The target is a bacterial NlpC/P60 domain-containing protein, from a family best known for cell-wall peptidases. Its site is a largely helical surface, rich in aromatic and other hydrophobic side chains, with loops and strands at its edges.

Target sequence: MNDLIGLKYCWGARPSDGCGKTDCFQLVCEIRSRLGLSDYTEKFGWAYWLYSPETLKPVHVARWLLMSGKRIKMPRDGAVALIARSKRPALGSVVDGRLIFISPGESVVSLPLDRVKAYYFWAD

The starting design is a helical minibinder of 94 residues: MVKKFFEEEFDDFTIEEVEKLYMKEKKLKRELYDFVKKTNKEMAKILEKLEKAEEKRGSEEELREIVKEANKLSEEDRELIALVIDLVILELLQ

Folding the sequences together gives this model.
């Protein structure tokens, strides 16, 4: 996963495209794909039809995860993390006891789970 | 009441606040449809197509075409109708 660290934020960008950029949803998809899990493209990819960087808010994403999945208290590898204190959607994935995530305007980072307040979901 | 519900801002939120909002949206789904239909005739036409797609479990392609129509609306109208479209798409594509 270290090759994902430091990627810059870009709406709709996928890490595997080799552009050095990602958004939060594509980062989640990439990590889940590497773990051999569904990458959520079919389940949530419609978000790009309806929303733009200016219109998508964290509450929209929280609602989708609550309706389509389960909130979990014990995060596990591949869980989706929604960052609790972001003005714009910030998502990440749990890997090896760490949260790999990106916020708009920032770079992908990896932090221990207890360093970031997030809500965890499993939406298979 | 429904208009105020749609105008709430969530810059900082808790998941518990979102859960409460979601439960209200589920209870008020019919009222949300009716409110948005009254906003203007273009939105009413789009919502009628969405209702028919929901009733017959329309394809992803049909839903994409409905969203393309919604995206031609003014920014304010798009944001309002998106709340209803979002709810329907989420339910149909599960």
């Amino acid at each position: 996963m270290n090759d994902l660290i430091g990627l810059k934020y870009c709406w709709g960008a996928r890490p595997s495209d080799g552009c050095g950029k990602t958004d939060c949803f594509q980062l989640v998809c990439e990590i889940r794909s590497r773990l051999g899990l569904s990458d959520y493209t079919e389940k949530f990819g419609w978000a790009y039809w309806l929303y733009s960087p200016e219109t998508l808010k964290p509450v929209h994403v929280a609602r989708w995860l609550l309706m389509s999945g389960k909130r979990i208290k014990m995060p596990r590898d591949g869980a989706v993390a929604l960052i609790a204190r972001s003005k714009r959607p910030a998502l990440g994935s749990v890997v090896d006891g760490r949260l790999i995530f990106i916020s708009p305007g920032e770079s992908v980072v990896s932090l221990p789970l207890d360093r970031v307040k997030a809500y965890y979901f499993w939406a298979d | 009441m429904v208009k105020k519900f749609f105008e709430e801002e969530f810059d900082d939120f808790t998941i518990e606040e979102v859960e409460k909002l979601y439960m209200k949206e589920k209870k008020l789904k019919r009222e949300l449809y009716d409110f948005v239909k009254k906003t203007n005739k273009e939105m009413a036409k789009i919502l009628e197509k969405l209702e028919k797609a929901e009733e017959k479990r329309g394809s992803e392609e049909e839903l994409r075409e409905i969203v393309k129509e919604a995206n031609k609306l003014s920014e304010e109208d798009r944001e309002l109708i998106a709340l209803v479209i979002d709810l329907v798409i989420l339910e149909l594509l599960q």

The binder's second helix lies against target Val59, Arg63 and Leu66, while its fifth and sixth helices gather around target Trp46, Trp49 and Leu50. The structures here are computed rather than measured, so read every effect on binding as a prediction. Each mutant is compared with the baseline, the best design up to that point.

R64L is predicted to make the binder inferior to the baseline. Binder Arg64, in the fifth helix, lies against target Trp49, and leucine still does. The difference may lie in the kind of contact, since arginine offers an indole ring both a long aliphatic stem and a positive charge.

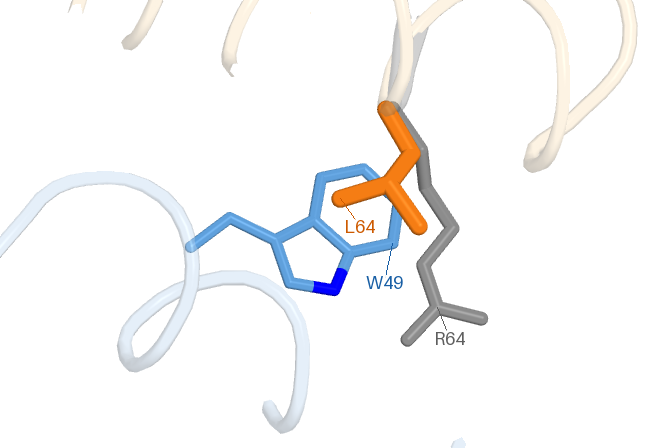
R64L beside target Trp49, with the old side chain in gray, the new one in orange and target residues in blue. In every panel, a dashed line is a polar contact in that particular model; the discussion ignores those that don't recur across predictions.

The I15G variant shows poorer predicted binding. Binder Ile15, in the second helix, nestles among target Leu66, Arg71, Tyr119 and Phe121, whereas glycine only grazes the first two. Binder Asp12 gains a salt bridge to target Arg85, and the backbone of binder Phe13 a hydrogen bond to target Tyr119, but these apparently cannot repay the lost packing.

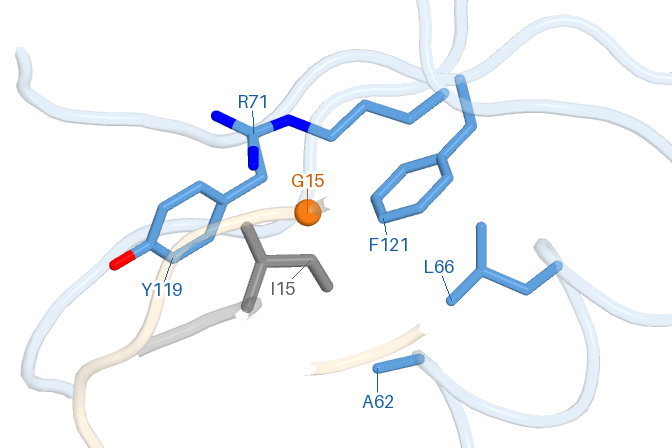
I15G with target Ala62, Leu66, Arg71, Tyr119 and Phe121.

I15E seems to diminish affinity in the model. Glutamate makes no lasting contact, even though target Arg71 is a potential partner. The pose shifts, and binder Val18 leaves target Val59. A carboxylate is probably a poor substitute for isoleucine on this mostly hydrophobic patch.

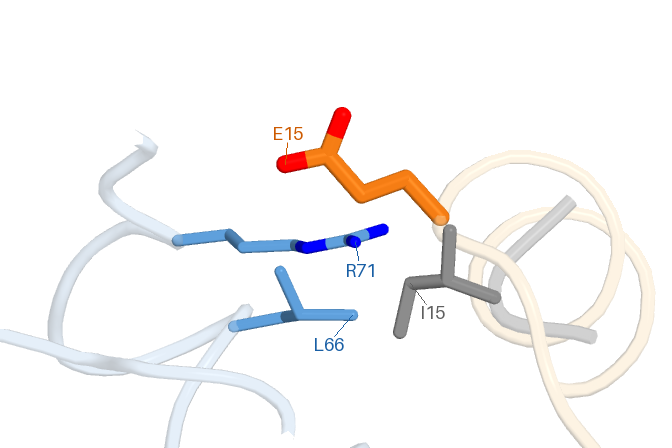
I15E with target Leu66 and Arg71, the old binder laid onto the new pose.

The binder with F13N/T14R/I15T is expected to bind less avidly than the baseline. In the binder's loop, position 13 has no stable contact before or after, and Arg14 merely brushes target Val59. Thr15 keeps only a trace of contact with target Arg71. Binder Phe6 picks up target Val59, His60 and Arg63, while binder Val18 loses Val59 and Ala62. Losing Ile15 is a plausible cause, though the three substitutions cannot be separated.

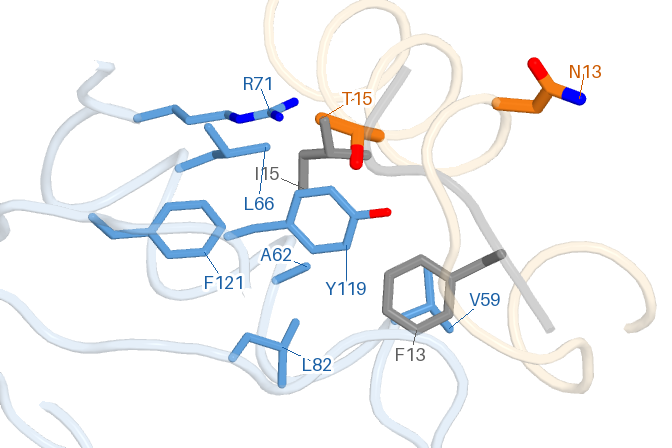
I15T and F13N with target Val59, Ala62, Leu66, Arg71, Leu82, Tyr119 and Phe121.

With I15Y/R64M/V67F, predicted affinity falls sharply. No reliable pose emerges, so there are no new contacts to read. The mutant disturbs both the Ile15 patch and the fifth helix, where binder Arg64 meets target Trp49 and binder Val67 meets Trp49 and Leu50. The two added rings may be too bulky, but no single substitution can be blamed.

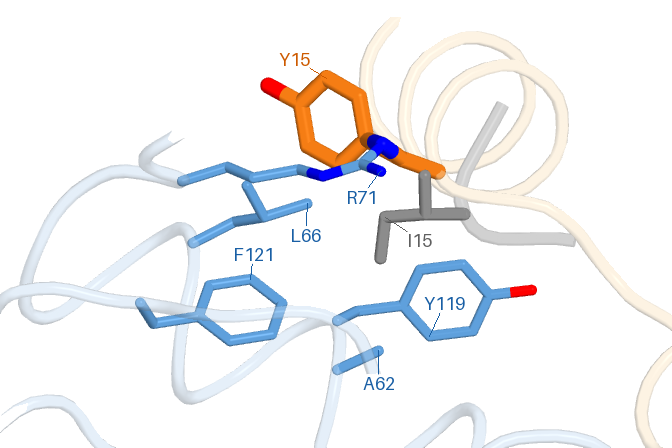
I15Y with target Ala62, Leu66, Arg71, Tyr119 and Phe121.

L90D presumably leaves the binder far inferior to the baseline, and the modelled complex becomes uncertain. Binder Leu90, in the sixth helix, sits against target Trp46, Trp64 and Met67. Aspartate would have to shed water to put its charge among those side chains, which is likely to be costly.

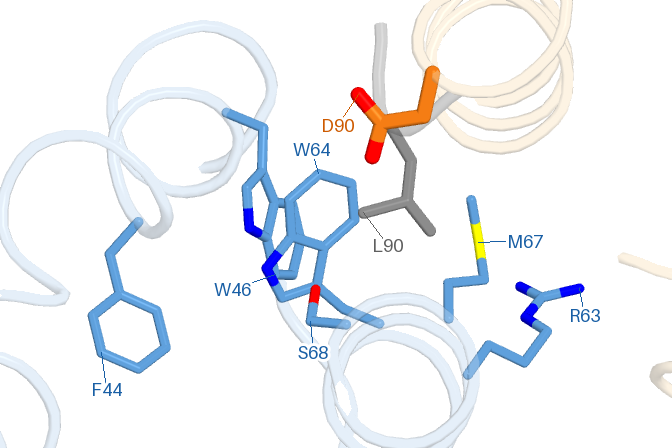
L90D with target Phe44, Trp46, Arg63, Trp64, Met67 and Ser68.

The V18A variant shows essentially unchanged predicted binding, and the baseline stays. Binder Val18, in the second helix, contacts target Val59, Ala62, Arg63 and Leu66, while alanine just skims Val59 and Leu66. Binder Phe6 gains target Val59 and His60, which may compensate. A well-surrounded residue is evidently not always an essential one.

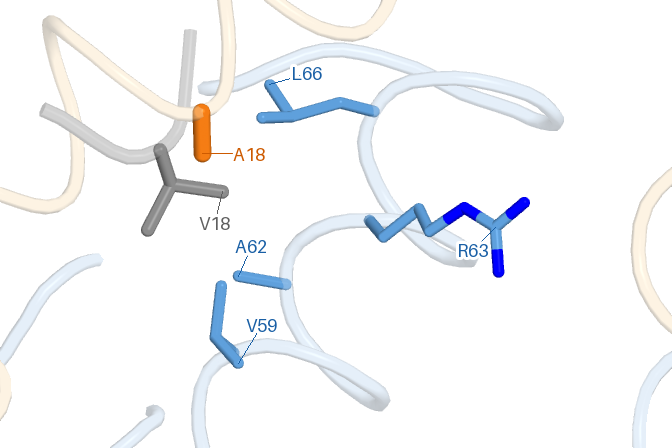
V18A with target Val59, Ala62, Arg63 and Leu66.

R64V seems to cut predicted affinity severely, leaving no trustworthy pose. Like leucine, valine lacks the charge that binder Arg64 can present to target Trp49. It is also shorter and, being beta-branched, less comfortable in a helix, which could explain the larger penalty.

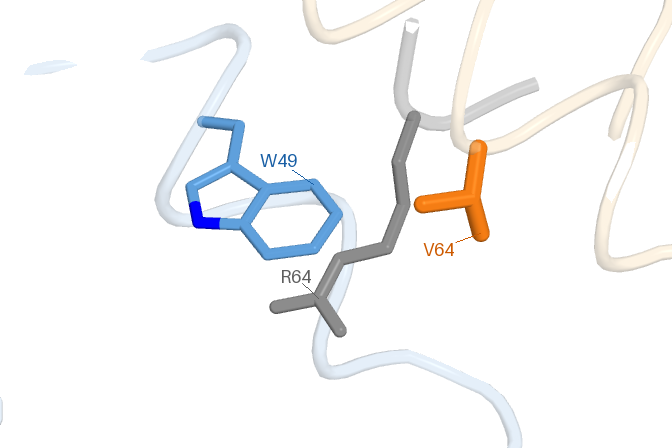
R64V beside target Trp49.

The binder with L63M should, by the prediction, bind less avidly than the baseline. Both side chains, in the fifth helix, make only glancing contact with target Trp49. Elsewhere, binder Gln94 loses its hydrogen bond to target Ser68, but the local contacts do not explain the result.

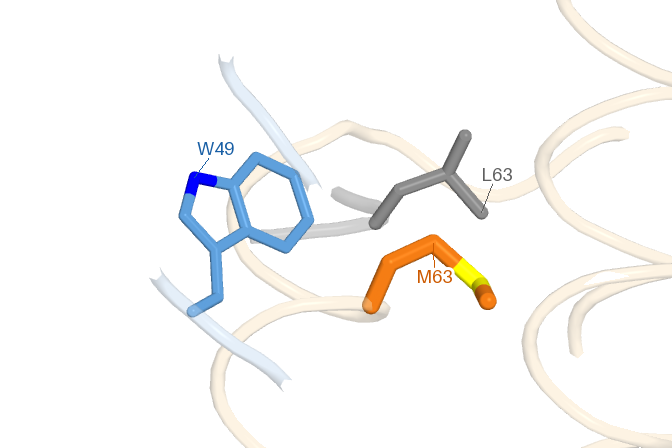
L63M beside target Trp49.

When the binder carries Q94Y, its computed affinity falls steeply. Gln94 is the binder's C-terminal residue and hydrogen-bonds to target Ser68; with tyrosine, the model finds no convincing pose. A rigid ring may not fit where a flexible amide does, though one hydrogen bond hardly accounts for so large an effect.

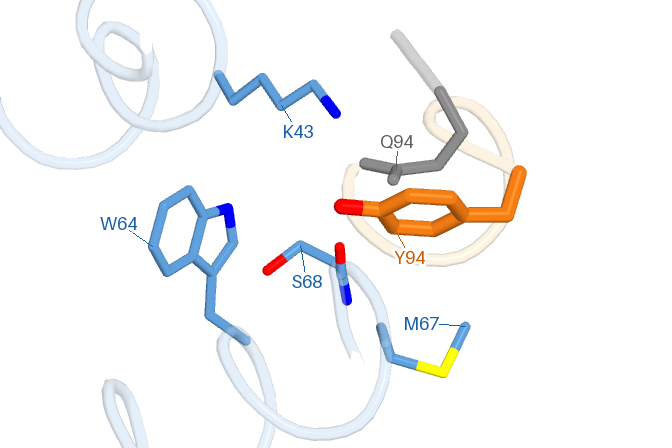
Q94Y with target Lys43, Trp64, Met67 and Ser68.

I89W is predicted to yield a binder inferior to the baseline. Binder Ile89, in the sixth helix, fits against target Trp46 and Trp49, yet the larger tryptophan scarcely reaches Trp46. Binder Asp86 also stops packing against target Trp64, and binder Gln94 loses target Ser68. Despite gains elsewhere, the indole appears to unsettle the way this helix sits.

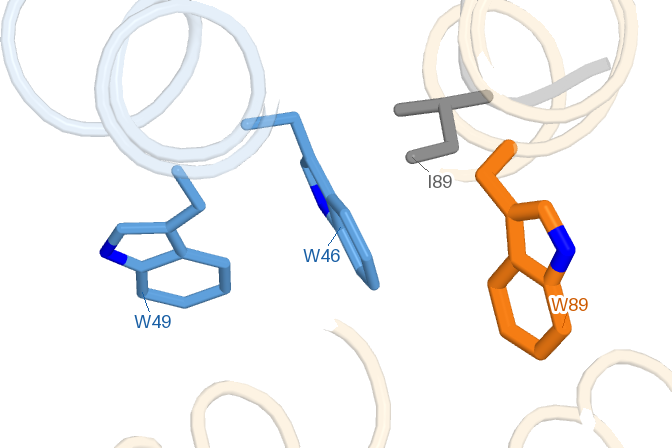
I89W with target Trp46 and Trp49.

The V67A variant shows better predicted binding and becomes the baseline. Alanine keeps both of valine's partners, target Trp49 and Leu50. Binder Leu63 now rests properly on Trp49, and binder Glu9 reaches target Arg85 and Lys87. The smaller, helix-favoring side chain may let the fifth helix settle more snugly.

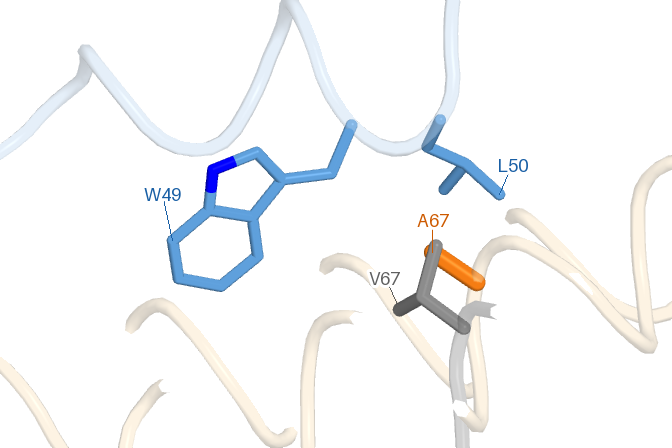
V67A with target Trp49 and Leu50.

E7D/L63Y/A70S seems to diminish affinity greatly, and the predicted pose is unreliable. In the baseline, binder Glu7 and Ala70 lightly touch target Lys87 and Leu50, respectively, while binder Leu63 lies on target Trp49. Tyrosine could crowd Trp49, and aspartate and serine could weaken their helices, but the contributions remain unresolved.

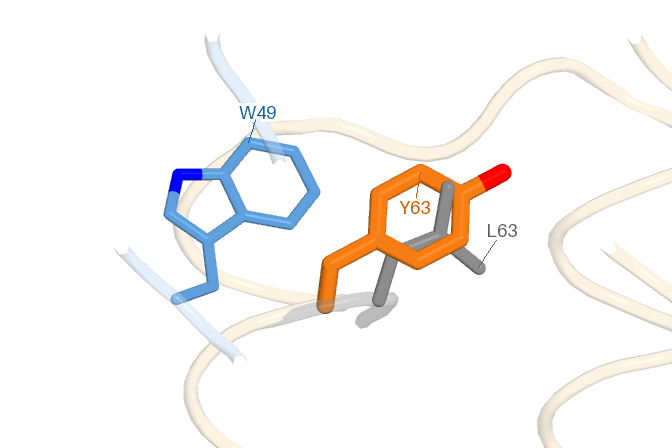
L63Y beside target Trp49, the variant laid onto the earlier design's pose.

The binder with L90T is expected to bind less avidly than the baseline. Binder Leu90 by now contacts target Phe44 as well as Trp46, Trp64 and Met67. Threonine keeps Trp46 and Met67 and adds a hydrogen bond to target Arg63, but gives up Phe44 and Trp64. Binder Leu63 also loses target Trp49. Here the new polar contact apparently does not cover the hydrophobic loss.

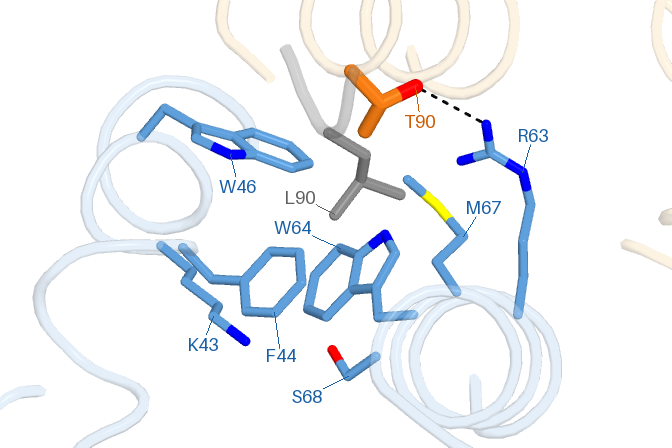
L90T with target Lys43, Phe44, Trp46, Arg63, Trp64, Met67 and Ser68.

With E8F/Y22F/L90T, predicted affinity rises, and all three substitutions are carried forward. The pose shifts. Binder position 22, in the second helix, trades target Met67 for Val59 and Arg63, and binder Thr90 again hydrogen-bonds to Arg63. Binder Phe8, in the first helix, has no persistent contact, where glutamate grazed target Lys87. Binder Glu16 gains a salt bridge to target Arg71, and binder Glu75 meets target Glu54. Since L90T alone is unfavorable, the gain presumably needs one or both phenylalanines, perhaps acting through the altered pose.

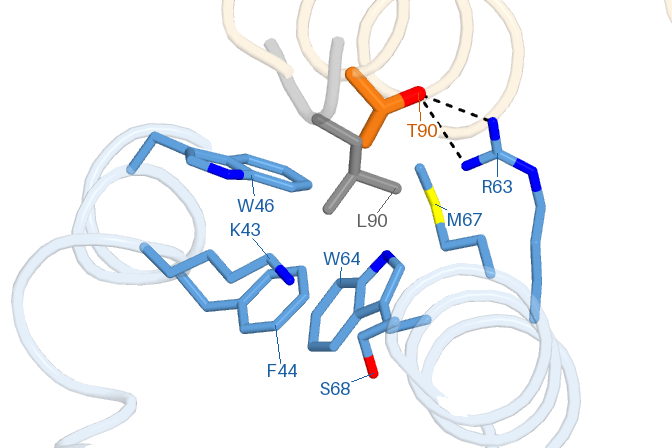
L90T in the E8F/Y22F/L90T mutant, with target Lys43, Phe44, Trp46, Arg63, Trp64, Met67 and Ser68.

E9M is predicted to make the binder superior to the baseline, and it is kept. Binder Glu9, in the first helix, only brushes target Lys87, whereas methionine lies against target Lys57, probably along its aliphatic stem. Binder Phe5, Phe8 and Phe13 now engage target His60, Val59 and Ala62, respectively, although a few contacts go, including that of binder Phe22 with Val59. The benefit may come from seating the first helix and its adjoining loop as a whole.

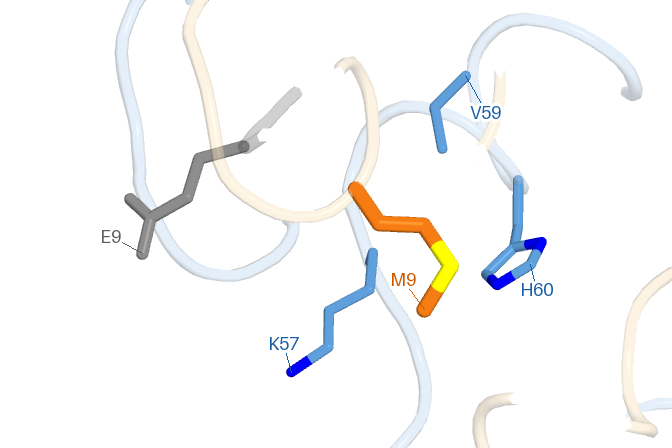
E9M with target Lys57, Val59 and His60, the old binder laid onto the new pose.

The best design overall carries E8F/E9M/Y22F/V67A/L90T. Its modelled interface is confident, and it is predicted to bind far better than the starting design.

Final sequence: MVKKFFEFMFDDFTIEEVEKLFMKEKKLKRELYDFVKKTNKEMAKILEKLEKAEEKRGSEEELREIAKEANKLSEEDRELIALVIDLVITELLQ

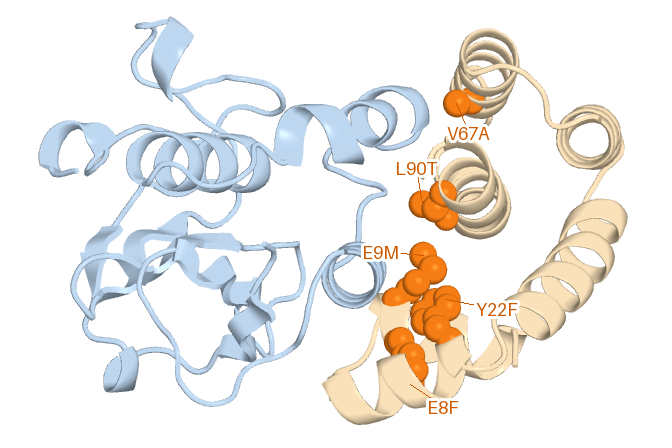
The final complex, with the target in pale blue, the binder in pale orange and the side chains that differ from the start as orange spheres.

The predictions favor a binder that covers two hydrophobic regions with closely fitted side chains. At target Leu66, Tyr119 and Phe121, they favor isoleucine at binder position 15 over glycine or glutamate, while nearby position 18 tolerates alanine. Around target Trp46, Trp49 and Leu50, they favor the binder's long, cationic Arg64, small Ala67 and aliphatic Leu63 and Ile89. Binder position 90 should stay uncharged, with leucine preferred in the earlier pose and threonine succeeding only in company with Phe8 and Phe22. Methionine at binder position 9 appears to help the neighboring phenylalanines cover target Val59, His60 and Ala62.

Polar contacts complete the modelled interface. Binder Asp86 hydrogen-bonds to target Tyr51 and Trp64 and, like binder Glu25, pairs with target Arg63, though neither acidic residue is tested by substitution. The predictions argue against placing a carboxylate in either hydrophobic region, replacing binder Arg64 with a shorter aliphatic residue, or putting large aromatic rings at binder positions 89 and 94.